Q: What surface of the target, phosphoheptose isomerase, does this minibinder cover?

Target sequence: MVDAHIEAVNGFFMQNATQLEALALTVSKAINNGNKVLLCGNGGSASDAQHIAAEFVGRFVNNRRALASIALTTDTSILTAVGNDYGYDEVFSRQVEGLGKTGDVLIAISTSGNSANIIKAVASAKQLGIQTVSLTGKKGGTLHGLCDYNFCVEYPTTAHIQECHITFLHMLCALVEENLGF

Starting binder: STLRERLARAARRIIEKYHNDYREGRAEARREGTEEAFREFERYARMLGLLTRLLEPIIRRPQ

Predicted structure:
């Protein structure tokens, strides 16, 4: 039970190690080119998005310069205005359209892979030439395979999927810091 | 460095971060002495234990 979860998580990292390294390089180049990391997710994944943006802008382990990142999950005025006026399916895509630039990176988190507001954010990012990353779980849903980088934790339990997602994102932060010489 | 070596270094940095957060949370709970502060400390301790178990195979492979 606990052992099966650990084995699934270890399989996920080892199977995706090369793609994770490639993503870390892409993020490092984007930041050095004046671009930024955008993150979105719902519920607990909204908190994960905010947490990781803070790791980039603040610091992870070592002191270093701020790295450009924005979580699209935190501005209650934007979320309520867009949700009220356009519908909650649009709350992230609208921000991608307003804040995103060609060459940015969008990290889109959906444990089911079927969250409409996440799928729409990815669609908007692709139209703008923003590089896209999916973090999914279970069987990946509609979202898995739609992005430039796709990572699926093939495990059924949402809480365990989210633990794996935040660990993955911390690994990404560490690799990006290493790429940039920190 | 090999990719595995890079992942092992990243994993060790993550564990170090949570270990530092655990020590700071313990100190804060002792200063405050409230049920809320001890609940926050217990959350850090649980997360550190879980992360250590999840990341150890990355750090120590192969055996």
């Amino acid at each position: 039970m606990v052992d099966a979860h650990i084995e699934a998580v270890n399989g996920f990292f080892m199977q995706n190690a090369t793609q994770l390294e490639a993503l870390a390089l892409t993020v490092s180049k984007a930041i050095n080119n004046g671009n930024k990391v955008l993150l979105c997710g719902n519920g607990g994944s909204a908190s994960d998005a905010q947490h990781i943006a803070a790791e980039f802008v603040g610091r992870f382990v070592n002191n270093r310069r701020a790295l450009a990142s924005i979580a699209l999950t935190t501005d209650t005025s934007i979320l309520t205005a867009v949700g009220n006026d356009y519908g909650y399916d649009e709350v992230f895509s609208r921000q991608v359209e307003g804040l995103g630039k060609t060459g940015d990176v969008l990290i889109a988190i959906s444990t089911s892979g079927n969250s409409a507001n996440i799928i729409k954010a990815v669609a908007s990012a692709k139209q703008l030439g923003i590089q896209t990353v999916s973090l999914t779980g279970k069987k990946g849903g509609t979202l898995h395979g739609l992005c430039d980088y796709n990572f699926c934790v093939e495990y059924p339990t949402t809480a365990h999927i989210q633990e794996c997602h935040i660990t993955f994102l911390h690994m990404l932060c560490a690799l990006v810091e290493e790429n940039l010489g920190f | 460095s090999t990719l595995r070596e890079r992942l092992a270094r990243a994993a060790r940095r993550i564990i170090e971060k949570y270990h530092n957060d655990y020590r700071e949370g313990r100190a804060e709970a002792r200063r405050e002495g409230t049920e809320e502060a001890f609940r926050e400390f217990e959350r850090y301790a649980r997360m550190l234990g879980l992360l250590t178990r999840l990341l150890e195979p990355i750090i120590r492979r192969p055996q």

A: The binder's two helices lie across a mostly helical surface, where nonpolar side chains are bordered by glutamates and a loop. All structures and outcomes here are computed predictions, with no binding measurements behind them. Each step mutates the working design, the best binder so far.

Q: Binder L50, in the second helix, only grazes target E163. Does L50R push affinity up or down?

A: Up, and by a lot, in the prediction. R50 forms a salt bridge with target E163, so the gain probably comes from giving that carboxylate a positive partner. Binder L51 also settles against it, while binder R13 reaches target V61 and binder Y18 hydrogen-bonds to target H170. L50R joins the working design.

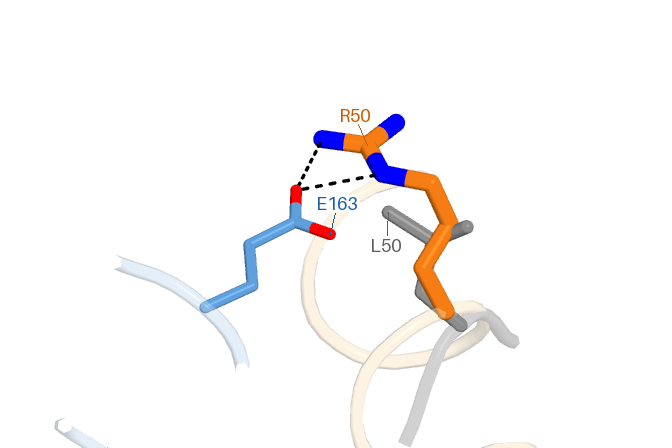
L50R beside target E163, with the old side chain gray, the new one orange and the target blue. Here and below, any dashes link polar atoms that lie close in one sampled model; a bond that most other predictions lack is treated as absent in the text.

Q: Binder I14 rests on target F60, H170, M171 and A174, binder P57 on target N10, and binder I58 on target F13. Does I14A/P57S/I58L outperform the working design?

A: Yes, it is predicted to bind better, and all three mutations carry forward. A14 only brushes target F60 and H170, S57 hydrogen-bonds to target N10, and L58 spans target F13 and M171. Binder A10, A11 and R13 gain contacts too, so the smaller alanine may let the first helix settle closer, though no mutation can be credited individually.

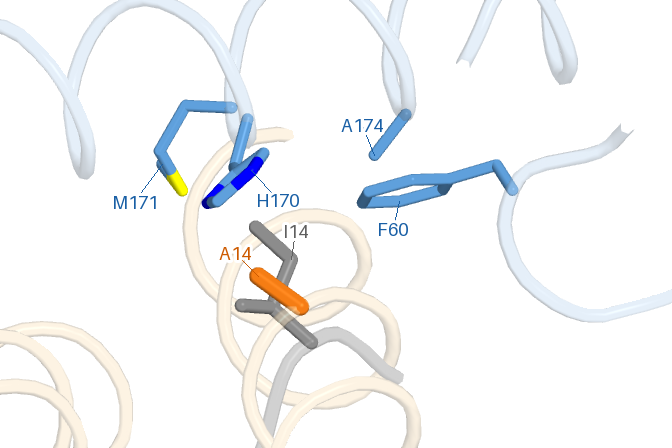
I14A with target F60, H170, M171 and A174.

Q: Binder R6 forms salt bridges with target E21 and E178 and also meets L175 and N179. Binder A14 skims target F60 and H170, while binder K17 lies on both and pairs with target E55. Is binding preserved, improved or reduced following R6K/A14L/K17Q?

A: Sharply reduced, by prediction, with no reliable placement of the binder. Lysine may not reproduce arginine's branching network, glutamine lacks the charge that suits target E55, and leucine adds bulk. Any of these could contribute.

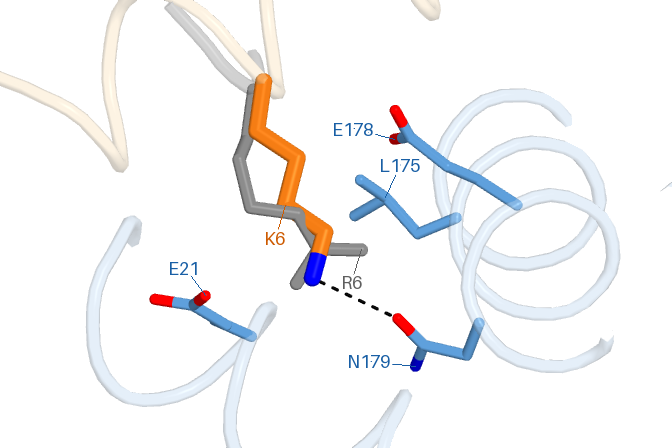
R6K with target E21, L175, E178 and N179.

Q: Binder L3 touches target A17, T18 and E21, binder A10 sits on target M171 and L175, and binder S57 bonds to target N10. What happens with L3W/A10W/S57N?

A: Predicted binding gets much weaker, and no trustworthy complex emerges. Tryptophan may be too large for the space alanine occupies, although the other mutations could share the blame.

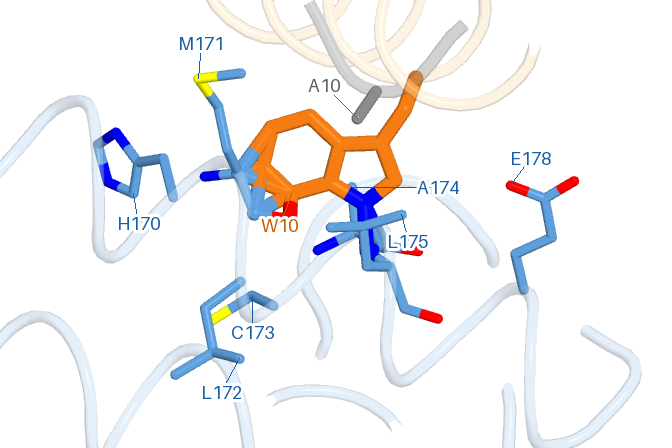
A10W with target residues including M171, A174 and L175.

Q: What about L3I/A11S/L51K? Binder L3 meets target A17, T18 and E21, binder A11 meets target M171, and binder L51 covers target E163, I166 and T167. Does affinity rise or fall?

A: It is predicted to fall. I3 loses target T18, and S11 and K51 keep only glancing contact with their partners. Binder L54, L55 and L58 each lose some packing, though L58 picks up target N10. Lysine might seem suited to target E163, but this spot appears to prefer leucine's nonpolar bulk.

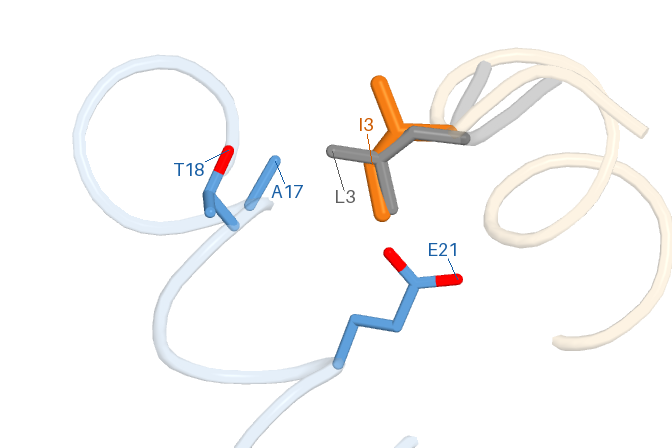
L3I with target A17, T18 and E21.

Q: Binder A10 contacts target M171 and L175, binder A14 grazes target F60 and H170, and binder L51 lies on target E163, I166 and T167. Does A10D/A14M/L51H beat the working design?

A: No, its modelled binding is far poorer, and its position is uncertain. A carboxylate facing nonpolar side chains is a plausible cause, perhaps compounded by methionine's size and histidine's polar ring.

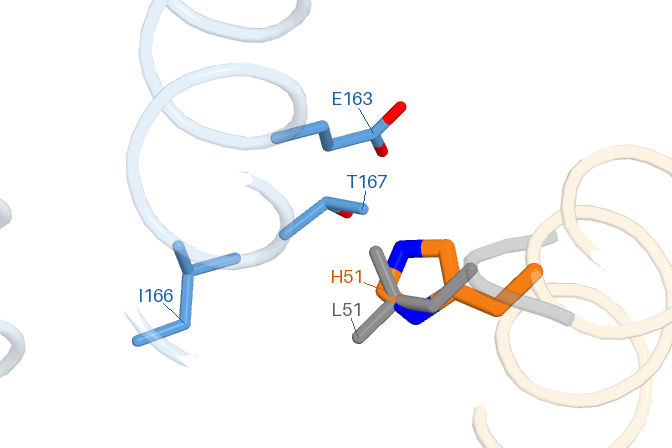
L51H with target E163, I166 and T167.

Q: Binder Y18 both leans on and hydrogen-bonds to target H170. Does Y18S preserve, improve or reduce binding?

A: It greatly reduces predicted binding. S18 makes no lasting contact, binder K17, L54 and L55 lose some packing, and binder D21 ends up near the like-charged target E55. Serine keeps a hydroxyl, but apparently the ring is needed to provide reach and a packing surface.

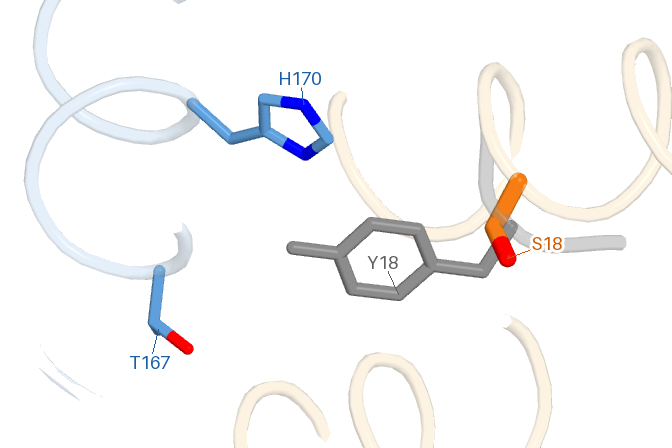
Y18S with target T167 and H170.

Q: Binder L7 nestles against target A17 and M171. What happens to binding if we go with L7D?

A: It is expected to weaken drastically, with no dependable bound arrangement. Aspartate removes hydrophobic contact, and burying its charge without a partner is probably too costly.

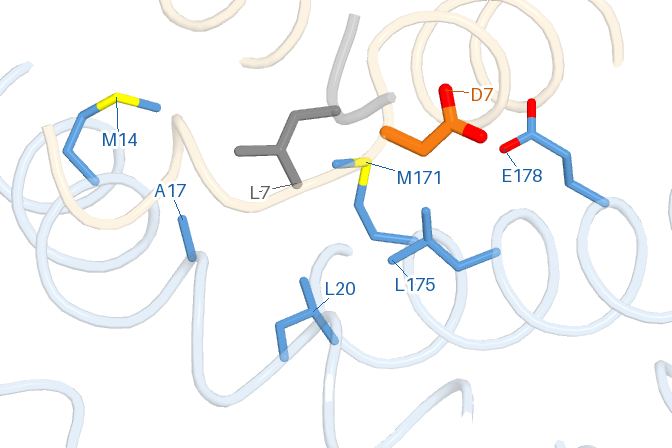
L7D laid onto the working design's pose, near target A17, L20 and M171.

Q: Binder A14 skims target F60 and H170, binder M47 has no stable contact, and binder L51 covers target E163, I166 and T167. Which way does A14V/M47L/L51P move affinity?

A: Far down, as computed. V14 packs against target F60, H170 and M171, and L47 stays unengaged, but P51 only brushes target T167 and binder R13 loses its packing. Proline may distort the second helix as well as removing leucine's contacts, while valine may displace the first.

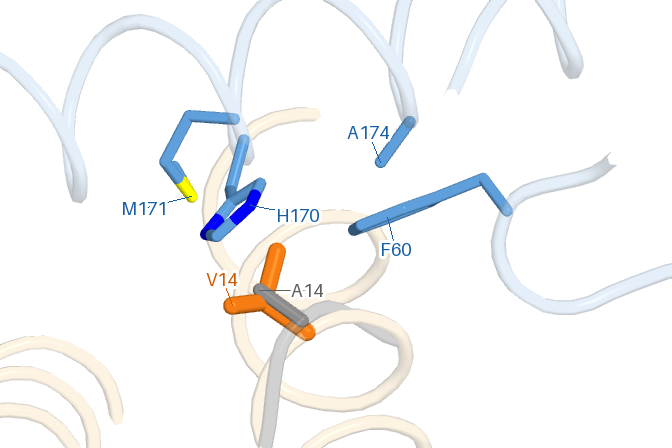
A14V with target F60, H170, M171 and A174.

Q: Binder A37, R43 and G49, in the second helix, make no lasting contact with the target. Does A37S/R43E/G49A outperform the working design?

A: No, they are predicted to perform alike, so the working design stays. The new side chains are equally uninvolved, which probably explains why even a charge reversal is tolerated.

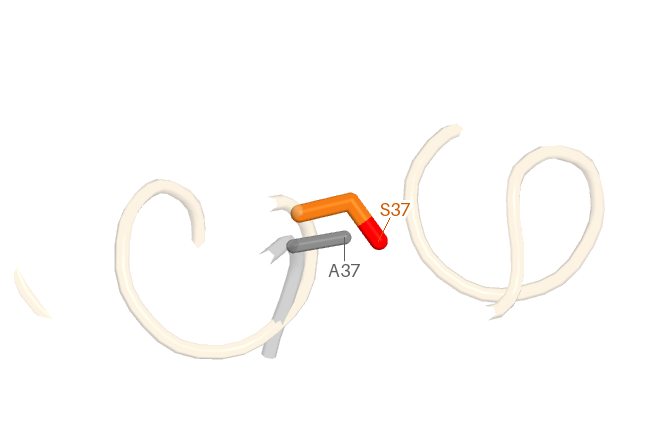
A37S, with no target residue close enough to draw.

Q: Binder R13 lies along target F60, V61 and A174, pairs with target E177 and bonds to the backbone of target F182. Binder R50 pairs with target E163, and binder L58 touches target F13 and M171. Is binding preserved, improved or reduced following R13L/R50A/L58P?

A: Heavily reduced in the prediction, and the binder shifts. L13 keeps the packing but not the polar bonds, A50 moves onto target I6, and P58 disengages. Binder R43 now pairs with target E163, but binder E16 and K17 lose contacts. Removing both arginines and a nonpolar anchor may let the helices slide.

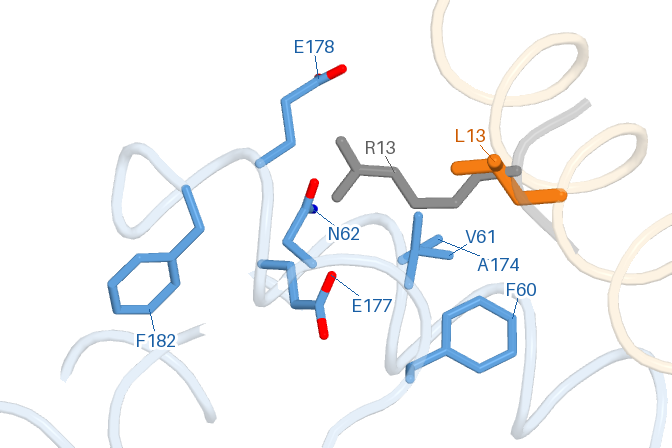
R13L with target residues including F60, V61, E177 and F182.

Q: Binder A10 sits on target M171 and L175, while binder R13 and K17 both touch target F60 and pair with target E177 and E55, respectively. What does A10M/R13H/K17Y do to binding?

A: It becomes much weaker in the model, which finds no convincing way to seat the binder. Losing the long, positive side chains is one likely cost, and crowding by methionine could be another.

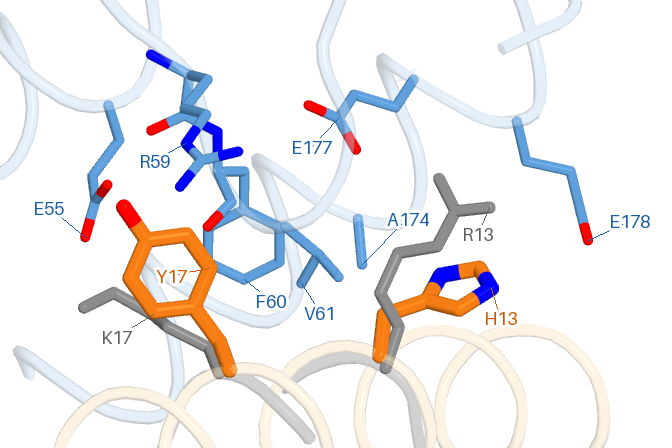
R13H/K17Y laid onto the working design's pose, near target E55, F60, V61 and E177.

Q: Take A10L/R13F/L54Q. Binder A10 faces target M171 and L175, binder R13 links the target's F60 loop and E177, and binder L54 covers target H5, I6, V9 and E163. Does affinity go up or down?

A: Predicted affinity goes steeply down, and the docking is too uncertain to read contacts from. Leucine may crowd the first helix, phenylalanine cannot form a salt bridge, and glutamine probably suits the largely nonpolar patch poorly. Their effects cannot be separated.

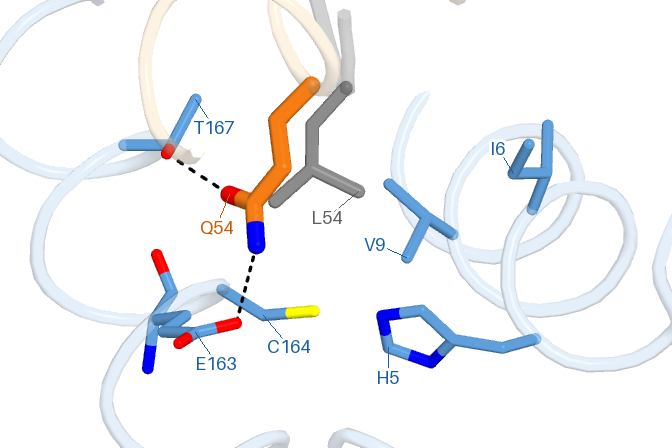
L54Q with target residues including H5, I6, V9 and E163.

Q: Binder G49 has no regular partner on the target. Does G49A alone bind better than the working design?

A: No, predicted binding is about the same, and the mutation is not kept. A49 likewise has no partner. Alanine generally favors helices more than glycine does, but no benefit shows here.

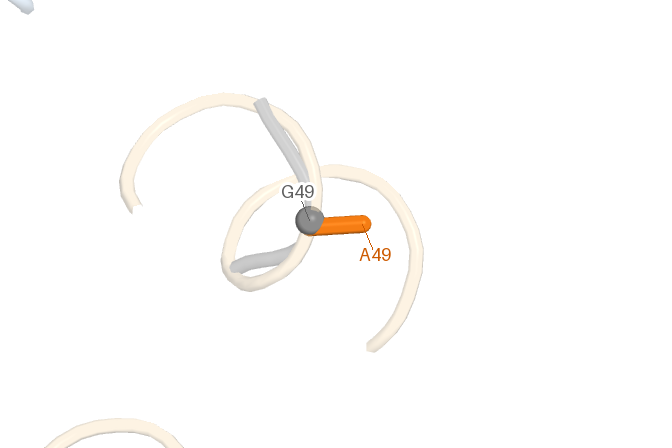
G49A, with no target residue near enough to show.

Q: Binder A11 rests against target M171. Is binding preserved, improved or reduced with A11D?

A: Severely reduced, the prediction says, leaving no credible bound position. As at binder position 7, the likely problem is a carboxylate pressed against the target's nonpolar methionine.

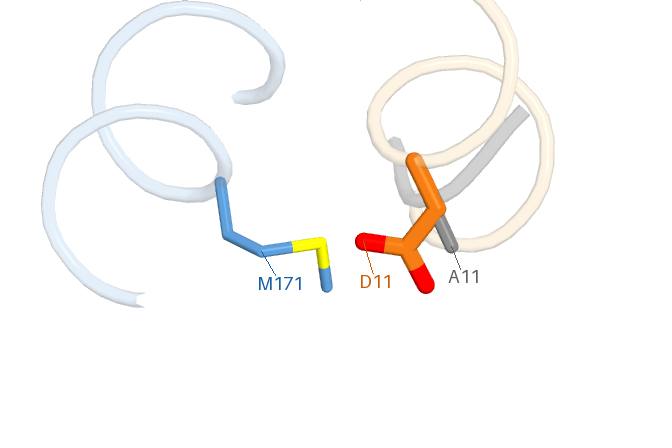
A11D laid onto the working design's pose, beside target M171.

Q: Binder R9 pairs with target E178, binder Y18 bonds to target H170, and binder L55 contacts target F13, T167 and M171. What happens if we choose R9H/Y18S/L55T?

A: Computed binding gets far weaker, with no well-defined complex. Y18S is already very damaging alone, so this step cannot show what losing the salt bridge or shortening the leucine adds.

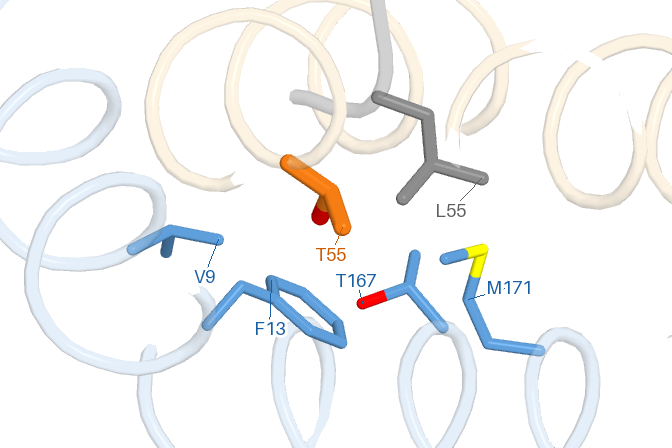
L55T laid onto the working design's pose, near target V9, F13, T167 and M171.

Q: Binder R9 and K17 form salt bridges with target E178 and E55, respectively, and binder Y18 holds target H170. Does R9H/K17H/Y18S raise or lower affinity?

A: It lowers predicted affinity greatly, and the binder cannot be placed with confidence. Histidine is short and mostly neutral, so both salt bridges are probably lost, although Y18S could account for much of the drop.

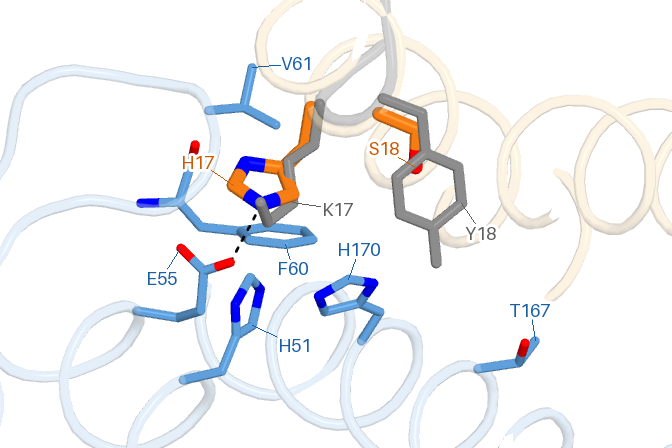
K17H/Y18S with target residues including E55, F60 and H170.

Q: Which design comes out best overall?

A: The one carrying I14A/L50R/P57S/I58L. It is predicted to bind far better than the start, with a confidently modelled interface.

Its sequence: STLRERLARAARRAIEKYHNDYREGRAEARREGTEEAFREFERYARMLGRLTRLLESLIRRPQ

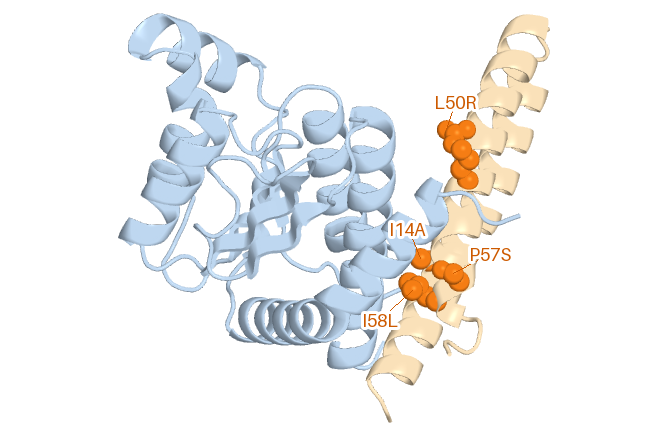
The whole final complex, with the target pale blue, the binder pale orange and side chains that differ from the start as orange spheres.

Q: What does this target want from a binder?

A: The predictions favor a nonpolar center ringed by positive charge. Binder leucines 7, 51, 54, 55 and 58 cover the surface around target I6, F13, I166 and M171. Alanines suit binder positions 10, 11 and 14, though the case for small size rests on combined mutations. Binder Y18 supplies a ring and a hydrogen bond to target H170.

Around that center, long basic side chains meet the target's glutamates: binder R6 with target E21 and E178, and likewise R9 with E178, R13 with E177, K17 with E55, and R50 with E163. Only R50 has a single mutation to support it.

The predictions disfavor aspartate at binder position 7 or 11 and trimming Y18 to serine. Less directly, they argue against bulk at position 10, polar residues or proline in place of the second helix's interface leucines, and removing the basic side chains. Binder positions 37, 43 and 49 tolerate the mutations tried, with no predicted gain.